A phenylalanine on a helix, followed closely by two arginines, was the landmark of this site on the MGS-like domain of the carbamoyl phosphate synthase large chain from Thermoplasma acidophilum. The binder was a nanobody. Every structure and outcome described here was computed, and none was measured in a laboratory.

Target sequence: KSLQRSISSVLITVRDEDKPRIVDIARILLEKGVKLYATAGTSKFLADHGIPTETLYRVRDRREPRILDMISSGSIDMVINTTEMTAGAVRDGFKIRRICIMRGIPLIMNINLARAYAEALGQVEVDYREIGDYLQVS

Starting nanobody: EVKLVESGGGLVQPGGSLRLSCAASGFTFSGSELGWYRQTPGKQRDLVADILGASITDYGDSVKGRFTISRDNTKNTVYLQMNSLKPEDTAVYYCAAMRFDGIGTAYWGQGTQVTVSS

Backbone model:
Amino acid sequence: KSLQRSISSVLITVRDEDKPRIVDIARILLEKGVKLYATAGTSKFLADHGIPTETLYRVRDRREPRILDMISSGSIDMVINTTEMTAGAVRDGFKIRRICIMRGIPLIMNINLARAYAEALGQVEVDYREIGDYLQVS
Amino acid sequence: EVKLVESGGGLVQPGGSLRLSCAASGFTFSGSELGWYRQTPGKQRDLVADILGASITDYGDSVKGRFTISRDNTKNTVYLQMNSLKPEDTAVYYCAAMRFDGIGTAYWGQGTQVTVSS
């Protein structure tokens, strides 16, 4: 339901088309003291723009630390994921989406919504479903 | 308002079969991700089966080969066919729907009890 806790850690994994737009969003989050995690491609892009993140891996990458383990342990407070829904990506996204739901972790899948949430973070209680409703109308 | 109503639970002997149904309303059903989860007292809800679109499915390891998830978009209903039931399958079974409108949001039914007892 409503998100009451402060968000102190965020996993970012975005498709190539969204990478230019994620830089400003990540900077907003850093300025608010949020710890940033990212997948390898997103992490490299952000690092090239002066934004440090810790890289997390998918099961298929066979490297640690893994996304699903970090989410399971409660180390990730929110996930921004705009990656493509190819057959393989759908199965990995399936698992990430499912664990976010089971743990009540916000999963933001739209880059405009991710920006709105980052800008609103830390002000007053924010219901991210209501933010989504607002963006859909516009 | 999103509403999910499970039915089909009950008492069954080991080796028996049950079919659960979940009637959905209040959202665009086709294209939605739907699933079945189960819970025993004091434990988190565990994945039983999940379906996205027509054929993308995932199952919990302990039910693979015995349970089948399916959907009927004309009836806004998702099903769970449970075969070769074991006492370990005893739980409350919940239907869940995930909506996509830029944020993933889960909606849950009230649950239906399945009891497998000799």

Residues were numbered sequentially along each chain, without an antibody numbering scheme. In the starting model, that phenylalanine, target Phe94, was surrounded by binder Glu33 from CDR1 and Asp50, Leu52 and Ile56 from CDR2. Binder Glu33 and Asp58 formed salt bridges with target Arg97 and Arg98, respectively, while framework residues covered target Met102. In CDR3, Gly102 and Gly104 made backbone hydrogen bonds to Met109 and Leu107 in a target loop. Each variant was made from, and compared with, the best design so far, called the working design.

Changing binder isoleucine 56 to leucine left predicted affinity about the same. Isoleucine had rested against target Phe94, and leucine also reached Val90 and Arg91. Rearranging an aliphatic side chain of the same size apparently offered little, so the starting design was retained.

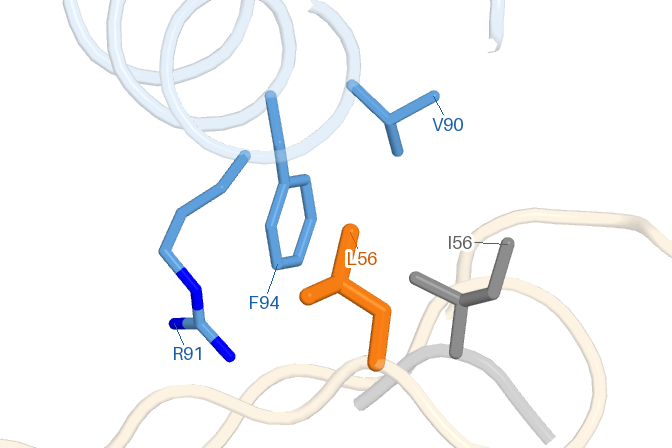
Isoleucine 56 (gray) to leucine (orange), with target Val90, Arg91 and Phe94 in blue. Throughout, dashed lines are the polar contacts of just the one model drawn; the text counts only contacts that most of the models share.

The substitution of isoleucine 56 to threonine also made no appreciable difference to predicted affinity. The smaller, more polar residue still lay against target Phe94, suggesting that a short branched side chain could supply that contact. Isoleucine stayed.

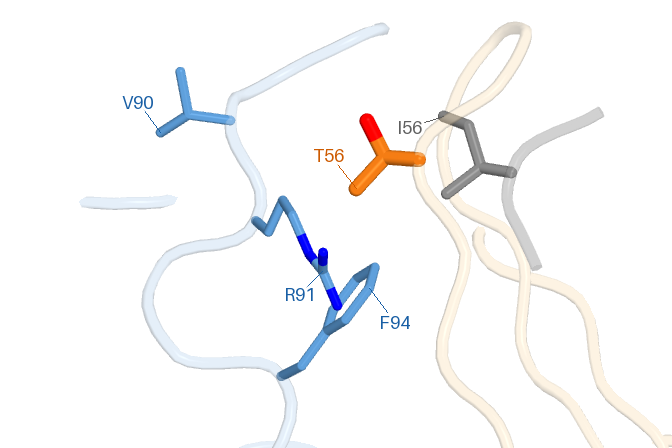
Isoleucine 56 to threonine, beside target Val90, Arg91 and Phe94.

With the CDR3 substitution of glycine 102 to isoleucine, predicted affinity rose. The backbone hydrogen bond to target Met109 disappeared, and the new side chain only grazed target Leu107, Leu113, Gly132, Asp133 and Gln136. The nanobody shifted, however. Binder Phe100 left target Arg97, while binder Glu33 settled against Arg97, Tyr37 against target Ile101 and Ile56 against target Met85. The benefit probably came more from this new seating than from the isoleucine's own contacts. This variant became the working design.

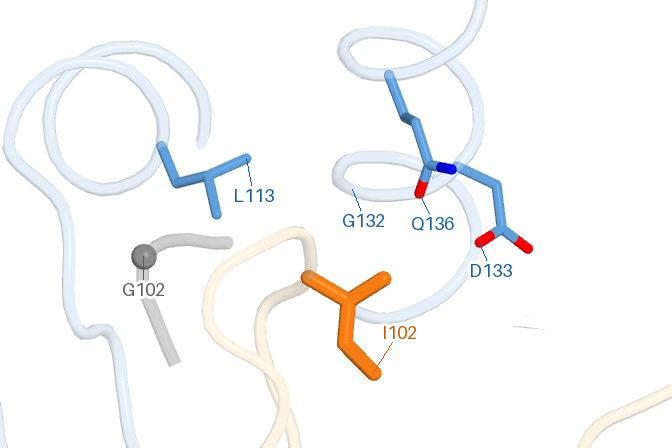
Glycine 102 to isoleucine, with the old binder overlaid on the new pose, near target Leu113, Gly132, Asp133 and Gln136.

Predicted affinity fell on changing binder glycine 104 to alanine. The backbone hydrogen bond to target Leu107 survived, and alanine added packing against target Ile101 and Leu107. Yet the pose moved: binder Ile102 gained backbone bonds to target Met109 and Asn110, while the recently acquired packing of Glu33, Tyr37 and Ile56 was lost. Even a methyl group may have been too much for the previous seating, and glycine was kept.

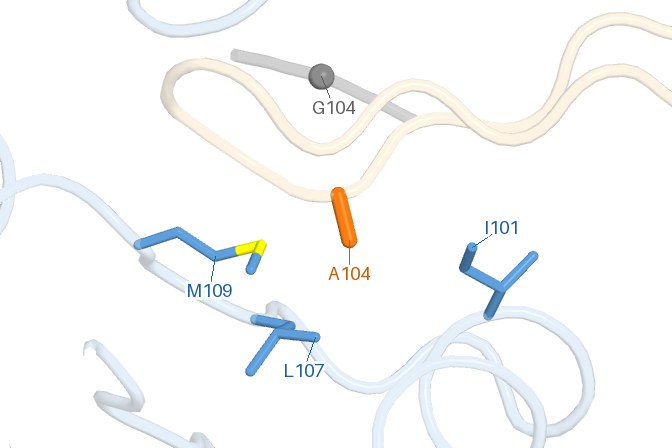
Binder glycine 104 to alanine, with the old binder overlaid on the new pose, near target Ile101, Leu107 and Met109.

Taking isoleucine 56 to tryptophan raised predicted affinity. In the working design, this CDR2 isoleucine touched target Met85, Val90 and Phe94. Tryptophan kept those partners and extended to Thr86 and Ala87, although binder Thr105 lost its contact with target Ile105. The broad indole ring plausibly covered the junction of loop and helix better than a small side chain could. Leucine and threonine had been tested before the pose changed, so they were not strictly comparable. Trp56 was carried forward with Ile102.

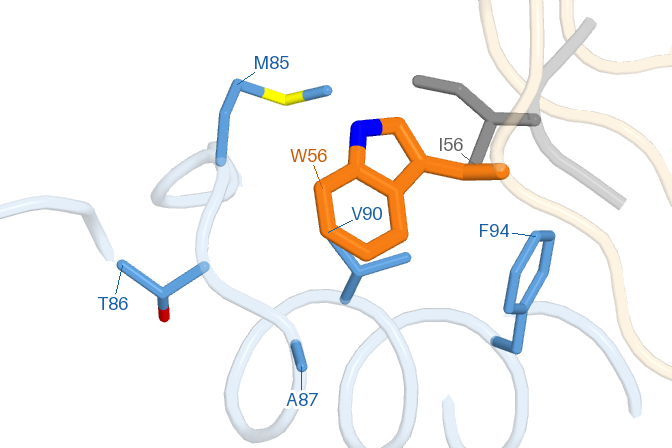
Isoleucine 56 to tryptophan, with target Met85, Thr86, Ala87, Val90 and Phe94.

Reverting binder isoleucine 102 to glycine caused a large fall in predicted affinity. Isoleucine had been leaning on target Gln136, whereas glycine recovered the backbone bond to target Met109. The binder moved and found some new contacts, but lost the packing of Glu33 against target Arg97, Tyr37 against Ile101 and Trp56 against Met85. This supported the inference that Ile102 favored a seating worth more than the hydrogen bond it displaced. The reversion was dropped.

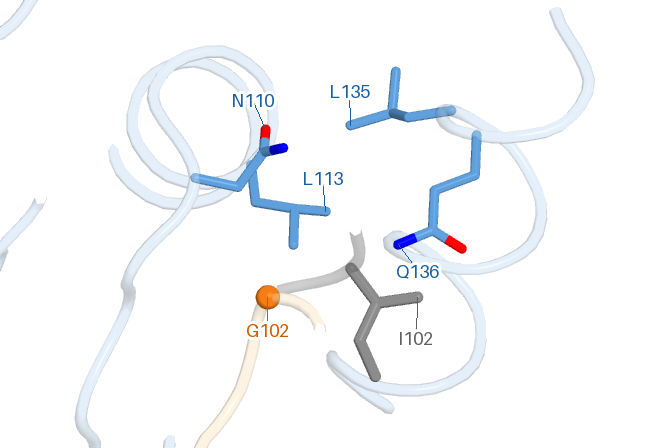
Isoleucine 102 to glycine, with target Asn110, Leu113, Leu135 and Gln136.

For binder aspartate 101 to threonine, predicted affinity fell sharply. The CDR3 aspartate had only brushed target Leu113, while threonine made a hydrogen bond to target Gln136. Again the pose shifted, and the same packing by binder Glu33, Tyr37 and Trp56 went with it. Aspartate, which was retained, may have mattered by shaping the loop.

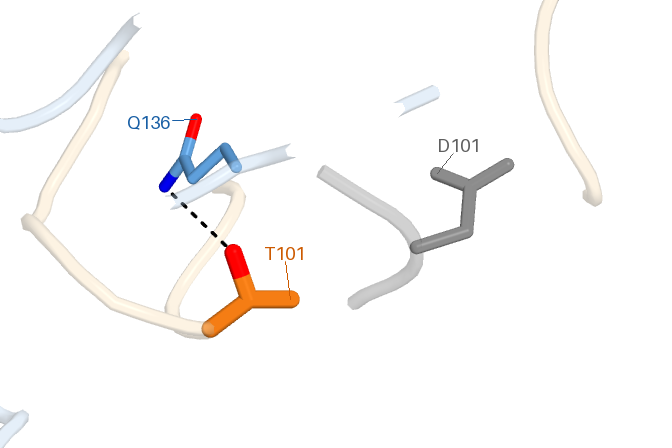
Aspartate 101 to threonine, with the old binder overlaid on the new pose, beside target Gln136.

Changing binder threonine 105 to isoleucine left predicted affinity essentially level. Threonine lay against target Gly104 and Pro106. Isoleucine added target Leu3, Ile105 and Arg129, along with a backbone hydrogen bond to Arg129. The contacts did not explain why this wider reach brought no benefit, and the working design stood.

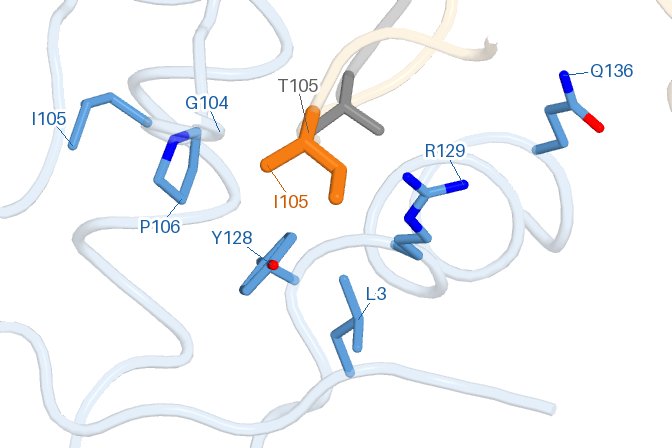
Binder threonine 105 to isoleucine, with target residues including Leu3, Gly104, Ile105, Pro106 and Arg129.

The CDR2 substitution of aspartate 58 to asparagine lowered predicted affinity. Aspartate had packed against target Phe94 and formed a salt bridge with target Arg98, but the neutral amide scarcely met either. Binder Asp50 also lost the salt bridge it had by then formed with Arg98. Because aspartate and asparagine are nearly the same size, the missing charge was the likely cause. Asp58 remained.

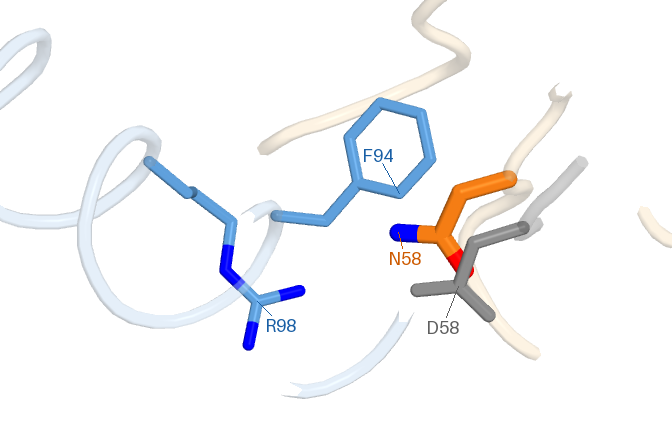
Aspartate 58 to asparagine, beside target Phe94 and Arg98.

A change of binder arginine 99 to proline brought a rise in predicted affinity. Arginine had made only glancing contact with target Met109, and proline had no consistent partner on the target. Further along CDR3, Thr105 regained its packing against target Ile105. Proline restricts the backbone, so it may have steadied a useful loop shape, though removing a positive charge near an arginine-bearing surface could also have helped. Pro99 joined the working design.

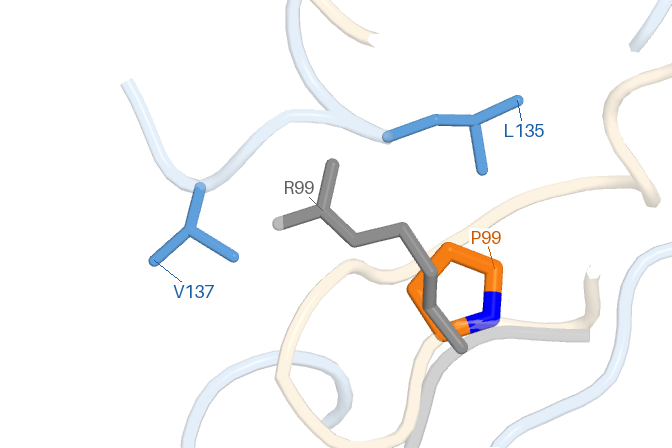
Arginine 99 to proline, with target Leu135 and Val137.

Predicted affinity held steady with binder phenylalanine 100 to methionine. The ring had rested on target Met109 and Asn110, whereas methionine made only faint contact with those residues and Leu113. The aromatic packing therefore seemed dispensable, but the substitution offered no advantage and was not adopted.

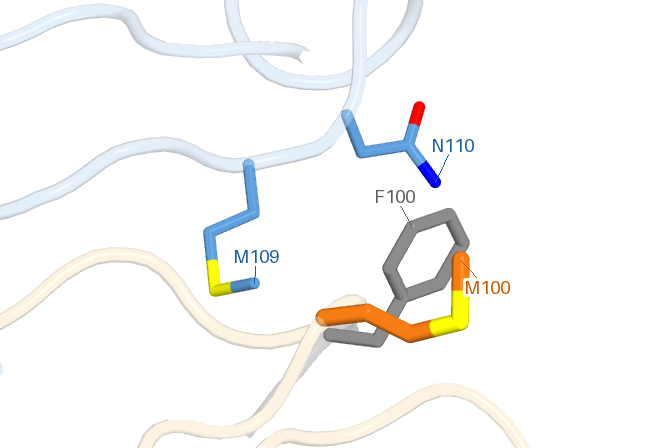
Phenylalanine 100 to methionine, beside target Met109 and Asn110.

Binder threonine 57 to valine produced no clear change in predicted affinity. Both residues merely skimmed target Phe94. Exchanging a hydroxyl for a methyl probably mattered little because this CDR2 position was only marginally involved, unlike its two neighbors. Threonine was left in place.

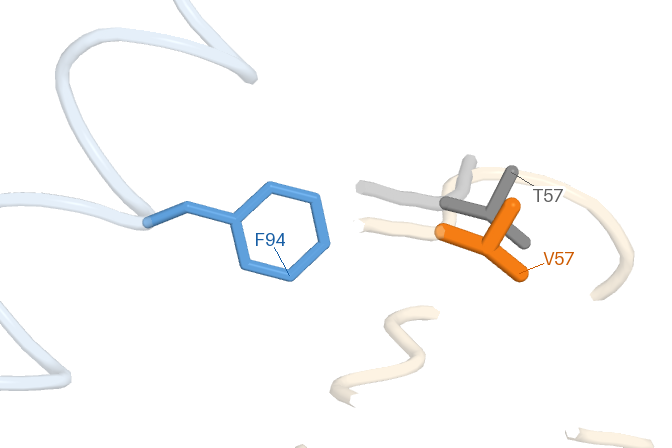
Threonine 57 to valine, near target Phe94.

On changing binder alanine 106 to tryptophan, predicted affinity fell steeply. Alanine had fitted against target Ile101, but the variant could not be placed reliably on the target, so its contacts were uncertain. A reasonable inference was that a space suited to a methyl group could not accommodate an indole. The working design kept alanine.

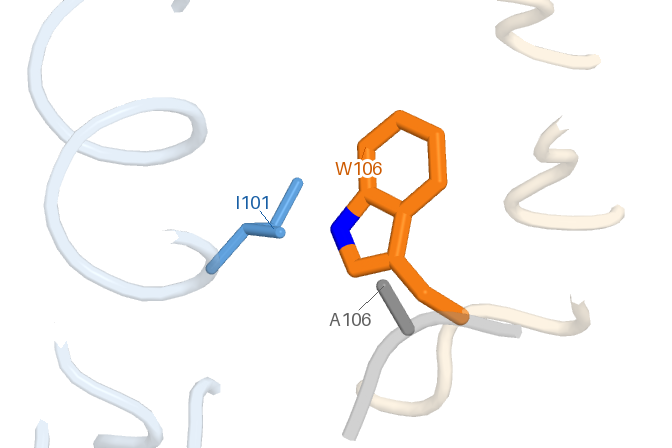
Alanine 106 to tryptophan, beside target Ile101.

The substitution of binder proline 99 to phenylalanine greatly lowered predicted affinity. Neither residue held a stable contact with the target, yet the pose changed. Binder Tyr37 and Met98 moved onto target Arg98, and Phe100 onto target Arg97, while Glu33, Tyr37 and Trp56 lost their packing against target Arg97, Ile101 and Met85. Since the earlier seating had also existed with arginine here, the bulky ring probably disturbed CDR3 beyond the mere loss of proline. Pro99 stayed.

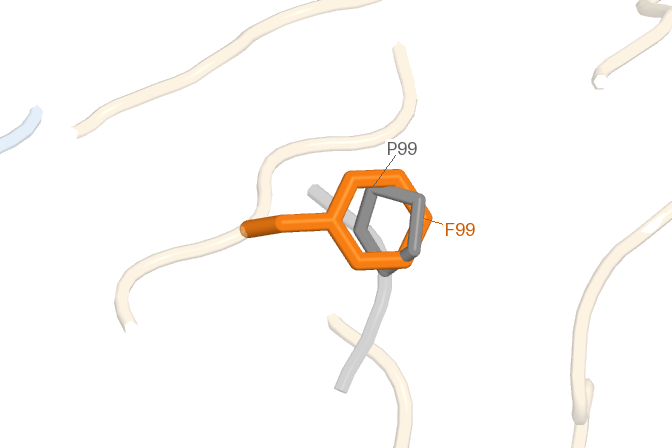
Proline 99 to phenylalanine, with the old binder overlaid on the new pose and no target residue near enough to draw.

With binder threonine 105 to tyrosine, predicted affinity fell. Tyrosine preserved the contacts with target Gly104, Ile105 and Pro106 and added Leu3, while binder Tyr107 gained a hydrogen bond to target Arg129. These gains did not account for the decline. As with isoleucine at this position, touching more of the target failed to help, and threonine was retained.

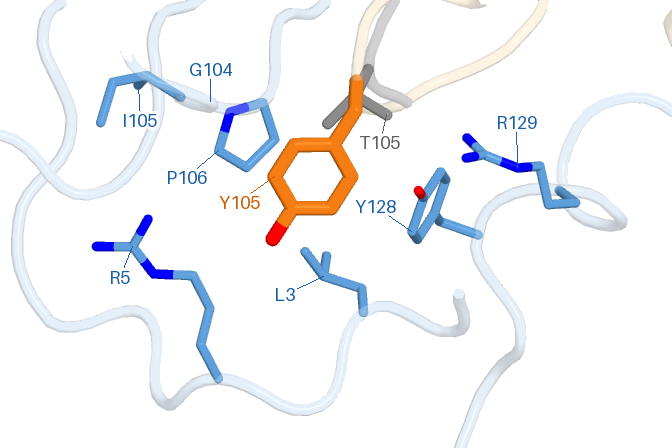
Binder threonine 105 to tyrosine, with target residues including Leu3, Gly104, Ile105, Pro106 and Arg129.

The best design overall combined glycine 102 to isoleucine, isoleucine 56 to tryptophan and arginine 99 to proline. Its predicted affinity was far above that of the starting nanobody, and its interface was modelled with confidence.

Final nanobody: EVKLVESGGGLVQPGGSLRLSCAASGFTFSGSELGWYRQTPGKQRDLVADILGASWTDYGDSVKGRFTISRDNTKNTVYLQMNSLKPEDTAVYYCAAMPFDIIGTAYWGQGTQVTVSS

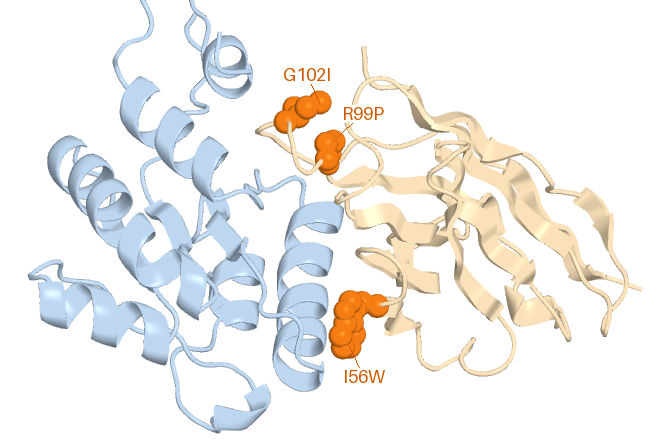
The whole final complex, with the target in pale blue, the binder in pale orange and the side chains that differ from the start as orange spheres.

Around target Phe94, the predictions favored a hydrophobic cover bordered by acids. Binder Leu52 and a broad aromatic residue at position 56 spanned target Phe94 and Met85, while binder Glu33 paired with target Arg97, and Asp50 and Asp58 with target Arg98. Of these charges, only Asp58 was tested, and neutralizing it was unfavorable. Framework Tyr37 and Trp108, also untested, helped cover target Ile101.

In CDR3, the predictions favored residues that appeared to preserve the binder's seating: proline at 99, aspartate at 101, isoleucine at 102, glycine at 104 against the backbone of target Leu107, and a small side chain at 106 facing target Ile101. Valine at binder position 57, methionine at 100 and isoleucine at 105 were tolerated without benefit. The choices to avoid were the aromatic residues tried at 99, 105 and 106, threonine at 101, glycine at 102 and alanine at 104. Whenever a variant gave up the joint packing of binder positions 33, 37 and 56 against target Arg97, Ile101 and Met85, predicted affinity fell, even when a new hydrogen bond came in exchange.